Interface changes in a minibinder against a bacterial TfoX/Sxy family protein

Target, a bacterial TfoX/Sxy family protein: MTEDEVLIERIRPLLEGRAGFSEKKMFGGVCFLINGNMCLGTWKGSLIVRLGKDKHEETLARPHTQPANITGRVMKGWALVEPAGLESERDLKTWVGEAATFAESLPPK

Starting binder: DPNEKFTDDQEQKIIQVMMAVLHLSRNAGIRITDSLLDYYMKYADVEDPKVIRYLRRLVRRLIKAQQ

Computed backbone of the complex, before any changes:
């Protein structure tokens, strides 16, 4: 079982009961969505999270957190959480809960 | 263009496609091609011409860098 597969199986139970939950499987990773809005994505053992533009600087100040720049530019409102920031179930639940809350605040797609 | 602005929906689709393309290239050793991009744009329901042009530009830079 790969590091991404382990992370996916830790996340899915935290989200699958929410209204509007869906998954989009990308080869080698997964995007988790609420009402068609992406909230989390797995990325090379890390987690891409969406907490929104208003919280961008606050989010980046958290431990083991970097700007999400996989597109060749920093995507404001998105962050990358390194594996060290995901080790504890408490920390994972916090990230997932916050990302889900943000996605739920967006208009359905 | 680093100053180009996208809506939240456009940004989501850009991230989804680039995650897939780069993951395949890095982990599966599959060469990045225009056809690979086309596949993932379709899979992610990318229809906006502005997003298509941006993704095409990014991927073509990556294709060039492979050579």
């Amino acid at each position: 079982m790969t590091e991404d597969e382990v992370l996916i199986e830790r996340i899915r139970p935290l989200l699958e009961g929410r209204a509007g939950f869906s998954e989009k499987k990308m080869f080698g990773g997964v995007c988790f969505l609420i009402n068609g809005n992406m909230c989390l994505g797995t990325w090379k053992g890390s987690l891409i999270v969406r907490l929104g533009k208003d919280k961008h600087e606050e989010t980046l100040a958290r431990p083991h957190t970097q700007p999400a720049n996989i597109t060749g530019r920093v995507m404001k409102g998105w962050a990358l959480v390194e594996p060290a920031g995901l080790e504890s179930e408490r920390d994972l639940k916090t990230w997932v809960g916050e990302a889900a809350t943000f996605a739920e605040s967006l208009p359905p797609k | 263009d680093p100053n180009e602005k996208f809506t939240d929906d456009q940004e989501q689709k850009i991230i989804q496609v680039m995650m897939a393309v780069l993951h395949l290239s890095r982990n599966a050793g599959i060469r990045i091609t225009d056809s690979l991009l086309d596949y993932y744009m379709k899979y992610a329901d990318v229809e906006d011409p502005k997003v298509i042009r941006y993704l095409r530009r990014l991927v073509r830079r990556l294709i060039k860098a492979q050579q």

All structures and outcomes here are computed predictions, and none comes from an experiment.

1. The I15F variant is predicted to bind the target about as well as the starting design, which remains the parent sequence. In the binder's first helix, I15 lies against target M38, M75 and W78. Phenylalanine also reaches target I48 and T71, but binder I14 and M19 lose contacts, which may cancel the gain.

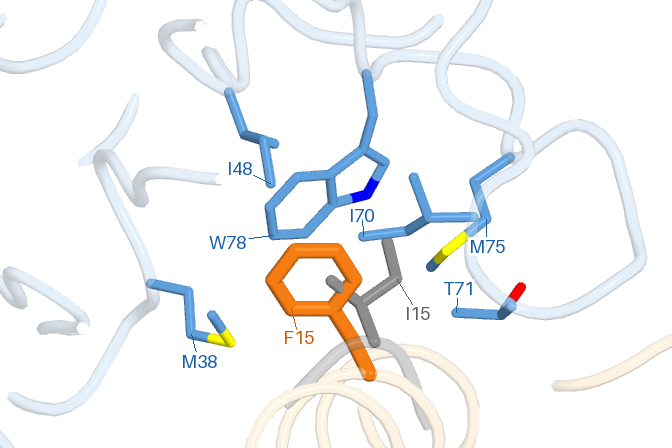
I15F near target M38, I48, T71, M75 and W78, with the old side chain gray, the new one orange and target residues blue. Only one of the repeated predictions is pictured each time, with dashes for its possible hydrogen bonds; the text follows the consensus of the predictions, so the two can differ.

2. Relative to the parent sequence, M19E with Y43W gives a poorer predicted binder. Binder M19 sits among target C31, G41, W43, I48 and I70, while Y43, in the binder's second helix, hydrogen-bonds to the backbone of target K25. The variant cannot be placed reliably. A charge in the largely nonpolar pocket is a plausible cause, but neither change is isolated.

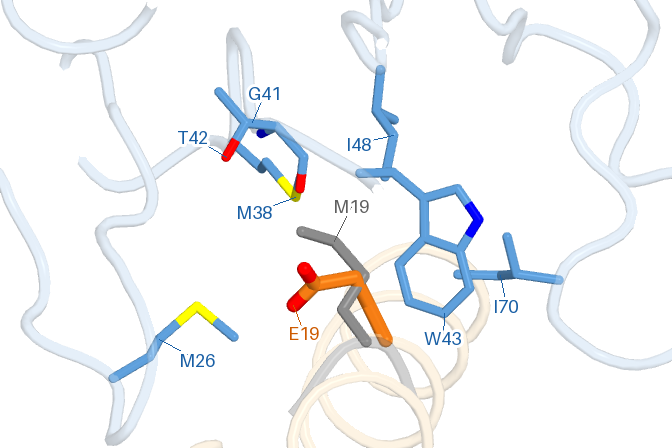
M19E near target G41, W43, I48 and I70.

3. Together, I15M and H23N improve predicted binding, and both are carried forward. Methionine keeps the partners of isoleucine and adds target I48 and I70, suggesting that a flexible chain suits this hydrophobic patch. Further along the first helix, N23 retains target W43 but gives up the histidine's contacts with target F27 and G28. Either change could be responsible.

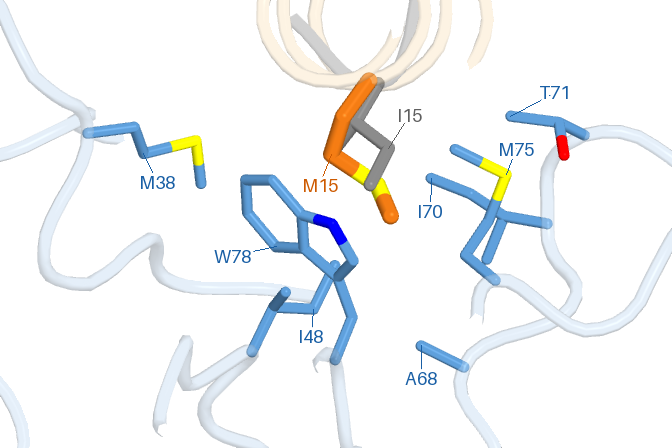
I15M among target M38, I48, I70, M75 and W78.

4. The modelled complex with L58Q is likely much looser than with the parent sequence. L58, in the binder's third helix, rests against target T71, and the variant yields no dependable bound arrangement. A polar side chain may disturb that contact or the binder's own fold.

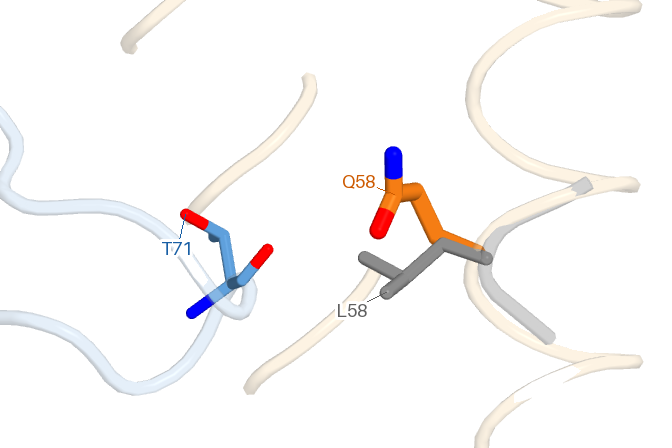
L58Q beside target T71, with the variant laid onto the earlier design's pose.

5. In terms of predicted binding, A44F is a large improvement over the parent sequence, and it is kept. A44, in the second helix, only grazes target K24, whereas phenylalanine lies against it. The ring probably fills empty space beside the hydrocarbon part of the lysine. Binder M19 also regains contact with target C31.

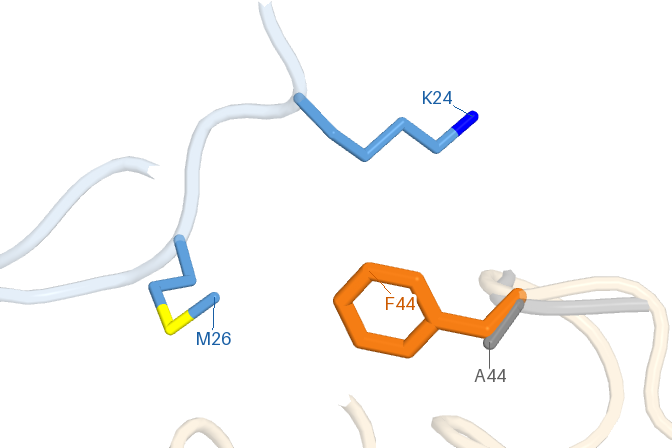
A44F beside target K24 and M26.

6. The F6Y variant is expected to bind about as well as the parent sequence. In the binder's N-terminal loop, F6 brushes target K53 and R73. Tyrosine makes fuller contact with that arginine, to no evident benefit.

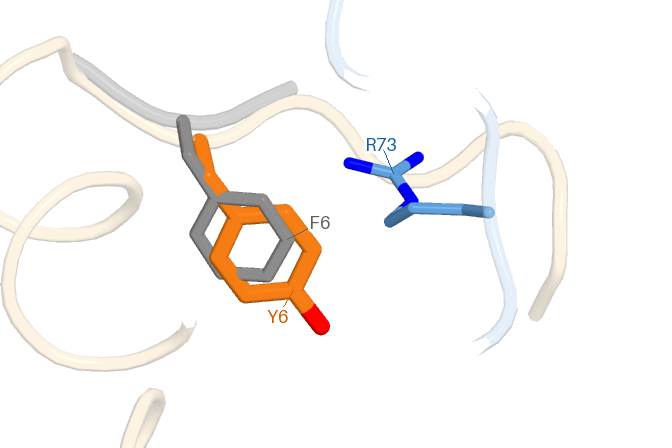
F6Y beside target R73.

7. Relative to the parent sequence, Q12S makes the design a poorer predicted binder. Q12, in the first helix, hydrogen-bonds to target R50 and to the backbone of target G36 and M38. Serine keeps only the M38 bond, probably because it is too short to span this polar site.

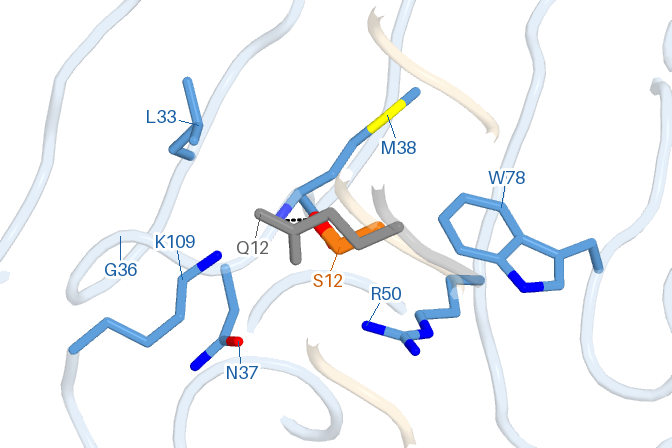
Q12S near target G36, N37, M38 and R50.

8. M19F weakens predicted binding. The ring keeps most of the methionine's partners and adds target V30 and T42, but it loses target M38, and binder M15 parts from target I48. The pocket may accommodate a flexible chain better than a rigid ring.

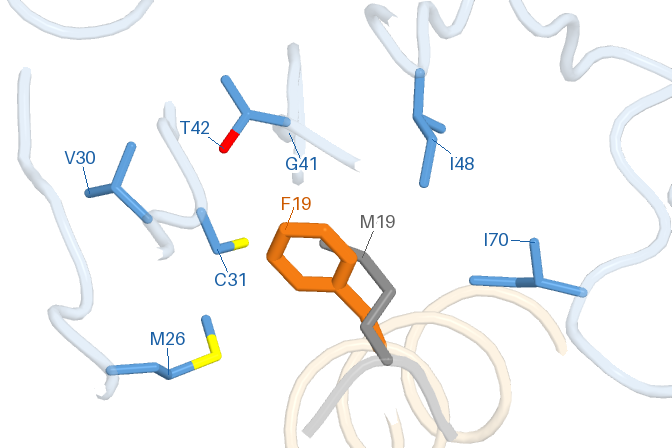
M19F among target M26, V30, C31, T42 and I48.

9. The modelled complex bearing N23V and F44Q is likely far looser than with the parent sequence. V23 still touches target W43, and Q44 stays against target K24, even adding a hydrogen bond. Binder N27 and A28, however, lose contact with target F27. That shift or the removal of the ring at binder position 44 may contribute, but the effects cannot be separated.

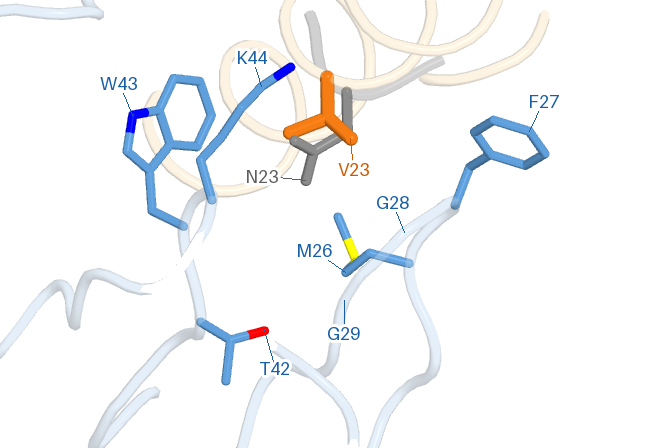
N23V near target F27, G28, T42 and W43.

10. For predicted binding, F6V with Q16W is a step backward from the parent sequence. V6 hardly reaches the target, while W16, in the first helix, turns marginal contacts into packing against target K24, M26, L33 and M38. Binder E4 loses its backbone hydrogen bond to target R73, and binder D8 its salt bridge to target K53. Either the smaller loop residue or the bulky tryptophan could unsettle the fit.

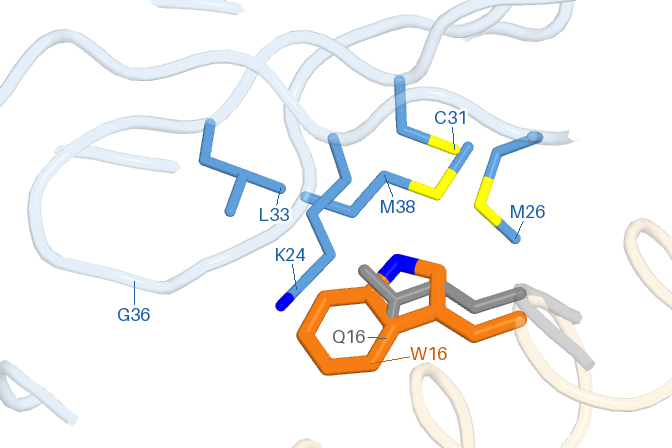
Q16W near target K24, M26, L33 and M38.

11. The N27Y variant is computed to bind about as well as the parent sequence. Near the end of the first helix, asparagine and tyrosine both lean on target F27. A new hydrogen bond from binder N23 to that residue's backbone brings no clear advantage.

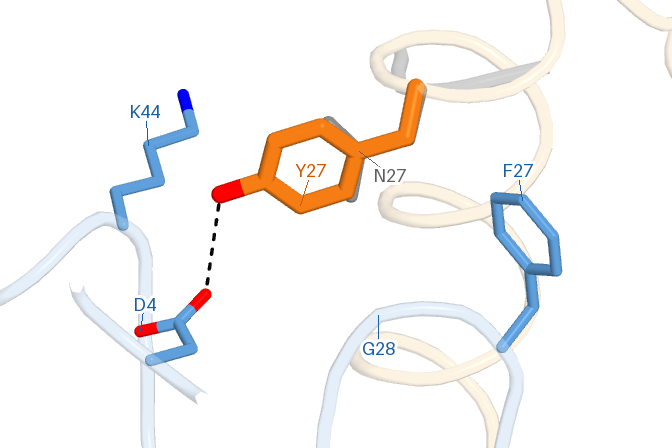
N27Y near target D4, F27, G28 and K44.

12. Relative to the parent sequence, D8F gives an equivalent predicted binder. Early in the first helix, it trades a salt bridge with target K53 for packing against target R50, F102 and L106. Target R50 also loses its hydrogen bond to binder Q12 and pairs with binder E11. These exchanges appear to balance.

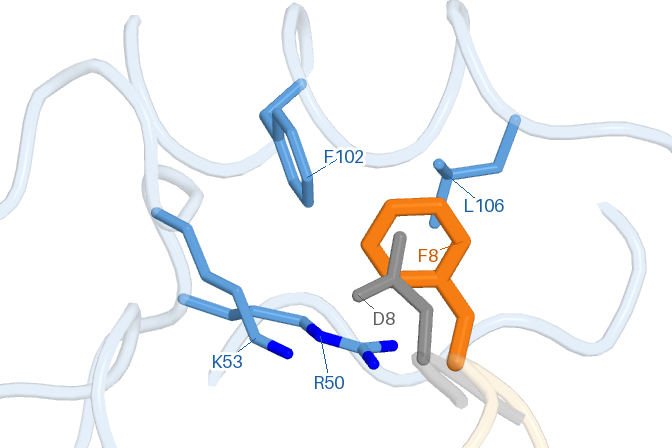
D8F near target R50, K53, F102 and L106.

13. Q12N weakens computed binding. The shorter amide keeps the bonds to the backbone of target G36 and M38, but loses the bond to target R50 and the packing against M38. As with serine, the result suggests that the site needs the reach of glutamine.

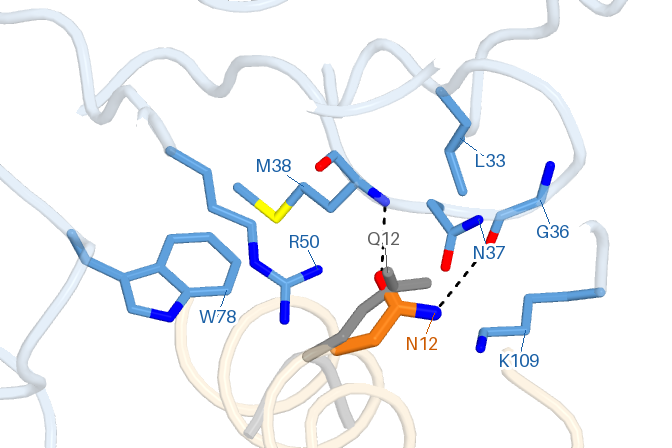
Q12N near target G36, N37, M38 and R50.

14. The modelled complex with L24A is likely much tighter than with the parent sequence, and the change is carried forward. In the first helix, the leucine's side-chain contact with target F27 gives way to a hydrogen bond between the two backbones. Binder N23 also gains a bond to the backbone of target T42. The smaller residue probably lets the helix settle closer to this target loop.

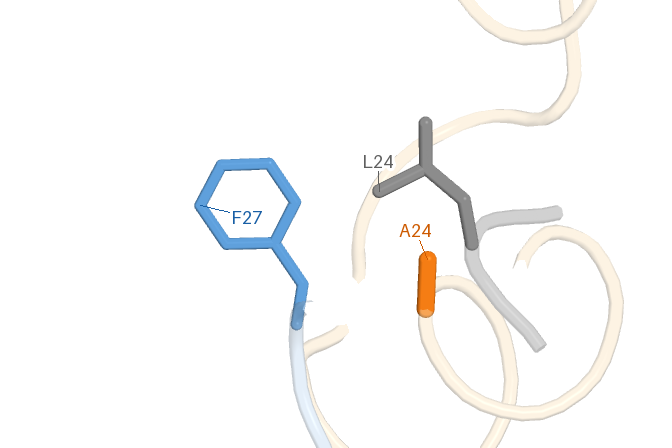
L24A beside target F27.

15. In terms of predicted binding, I14T with N27L is a large step backward from the new parent sequence. T14, in the first helix, keeps the contact with target T71. In this parent, binder N27 hydrogen-bonds to target D4 and the backbone of target G28, which a leucine side chain cannot do. That loss is a plausible cause, although this trial does not isolate it.

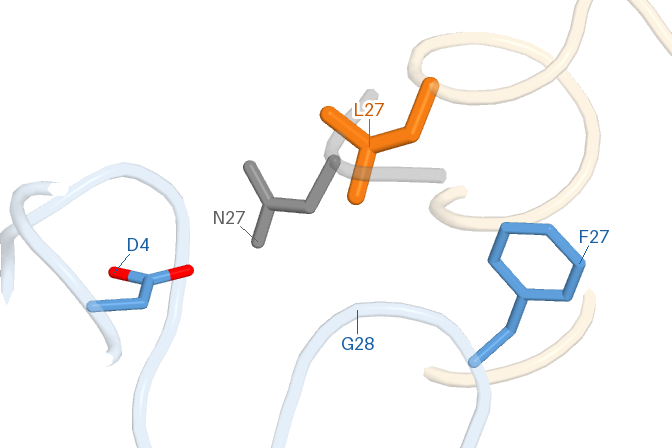
N27L near target D4, F27 and G28.

16. The variant with M15F and N27Y is predicted to bind worse than the parent sequence. F15 gains target A68 but loses target M38 and T71. Y27 lies against target F27 and G28 without the asparagine's hydrogen bonds. Either loss could matter.

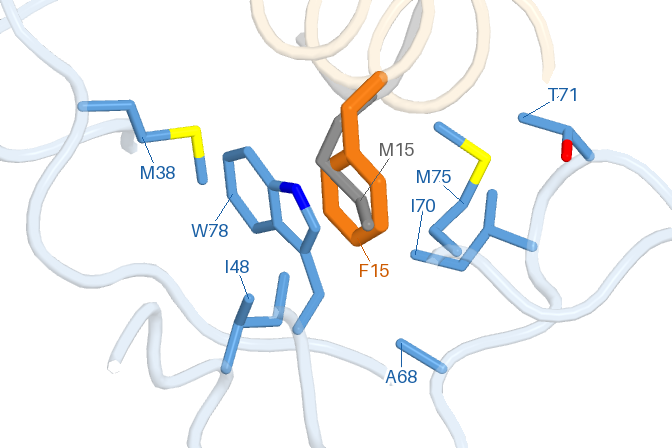
M15F among target M38, I48, A68, T71 and W78.

17. Relative to the parent sequence, N27Y alone makes a poorer predicted binder, so M15F is not needed to explain trial 16. The bonds to target D4 and G28 again disappear. The same change is neutral in trial 11, probably because binder N27 does not make those bonds before L24A.

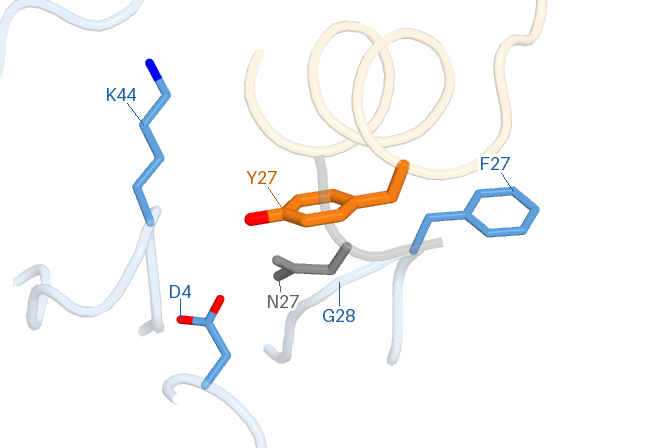
N27Y beside target D4, F27, G28 and K44.

18. Q12L weakens predicted binding. Leucine touches target M38 and W78 but forms none of the glutamine's hydrogen bonds. Together with the serine and asparagine results, this suggests that the site needs both length and polarity.

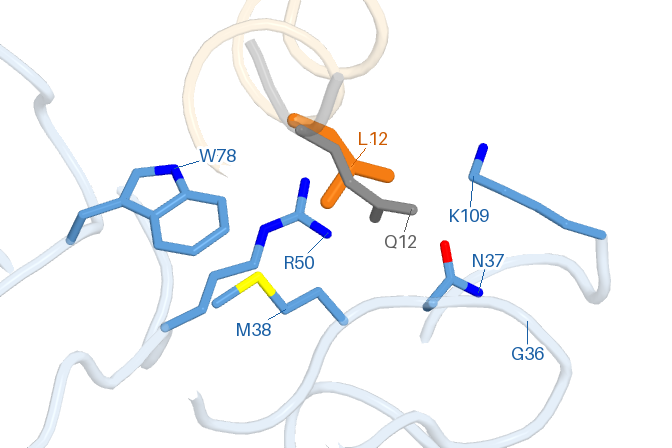
Q12L near target G36, M38, R50 and W78.

19. The modelled complex with N27L alone is likely far looser than with the parent sequence. Leucine contacts only target F27, the bonds to target D4 and G28 are gone, and binder M15 loses target I48 and T71. This change suffices for a loss like that in trial 15. The contacts do not clearly explain why leucine costs more than tyrosine.

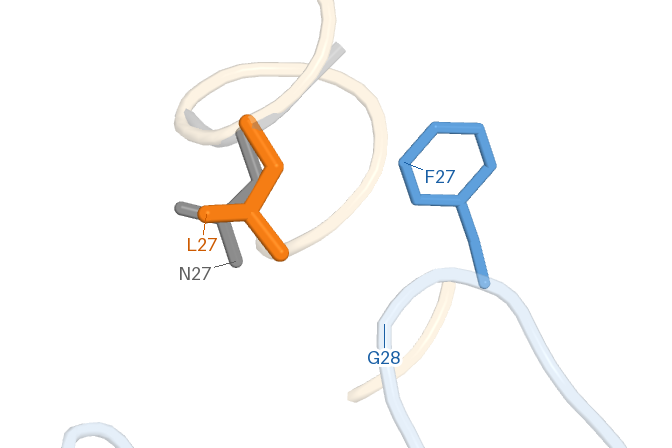
N27L beside target F27 and G28, with the old binder laid onto the new pose.

The best design, from trial 14, carries I15M, H23N, L24A and A44F and is predicted to bind far better than the starting design.

Final binder: DPNEKFTDDQEQKIMQVMMAVLNASRNAGIRITDSLLDYYMKYFDVEDPKVIRYLRRLVRRLIKAQQ

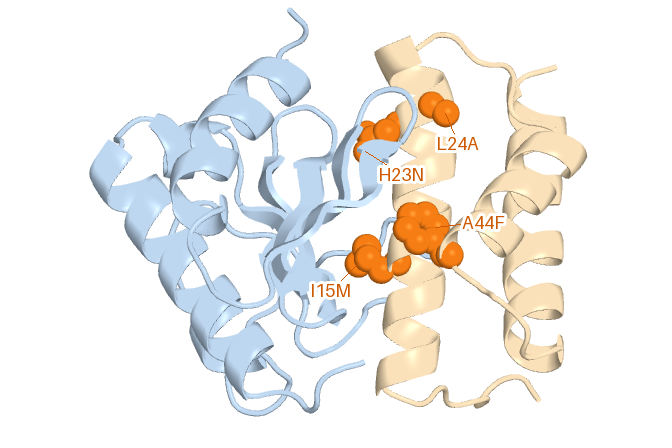
The whole final complex, with the target pale blue, the binder pale orange and side chains that differ from the start as orange spheres.

The predictions favor a binder whose first helix lays nonpolar side chains into the patch around target M38, I48, I70 and W78. Methionine suits binder positions 15 and 19, although its advantage at 15 is never isolated. Phenylalanine matches isoleucine at 15 but is unfavorable at 19. On either side of this patch, the predictions favor specific amides. Binder Q12 reaches target R50 and the backbone of target G36 and M38, and it outperforms shorter or nonpolar replacements. Binder N27 bonds to target D4 and G28 once a small alanine occupies binder position 24, beside target F27.

From the binder's other helices, the predictions favor phenylalanine at 44, against target K24 and M26, and leucine at 58, against target T71. Binder positions 6 and 8 tolerate the aromatic replacements tried, without gain. The choices to avoid are leucine's bulk at 24, leucine or tyrosine in place of a hydrogen-bonded N27, glutamine at 58 and, less certainly, a charge at 19.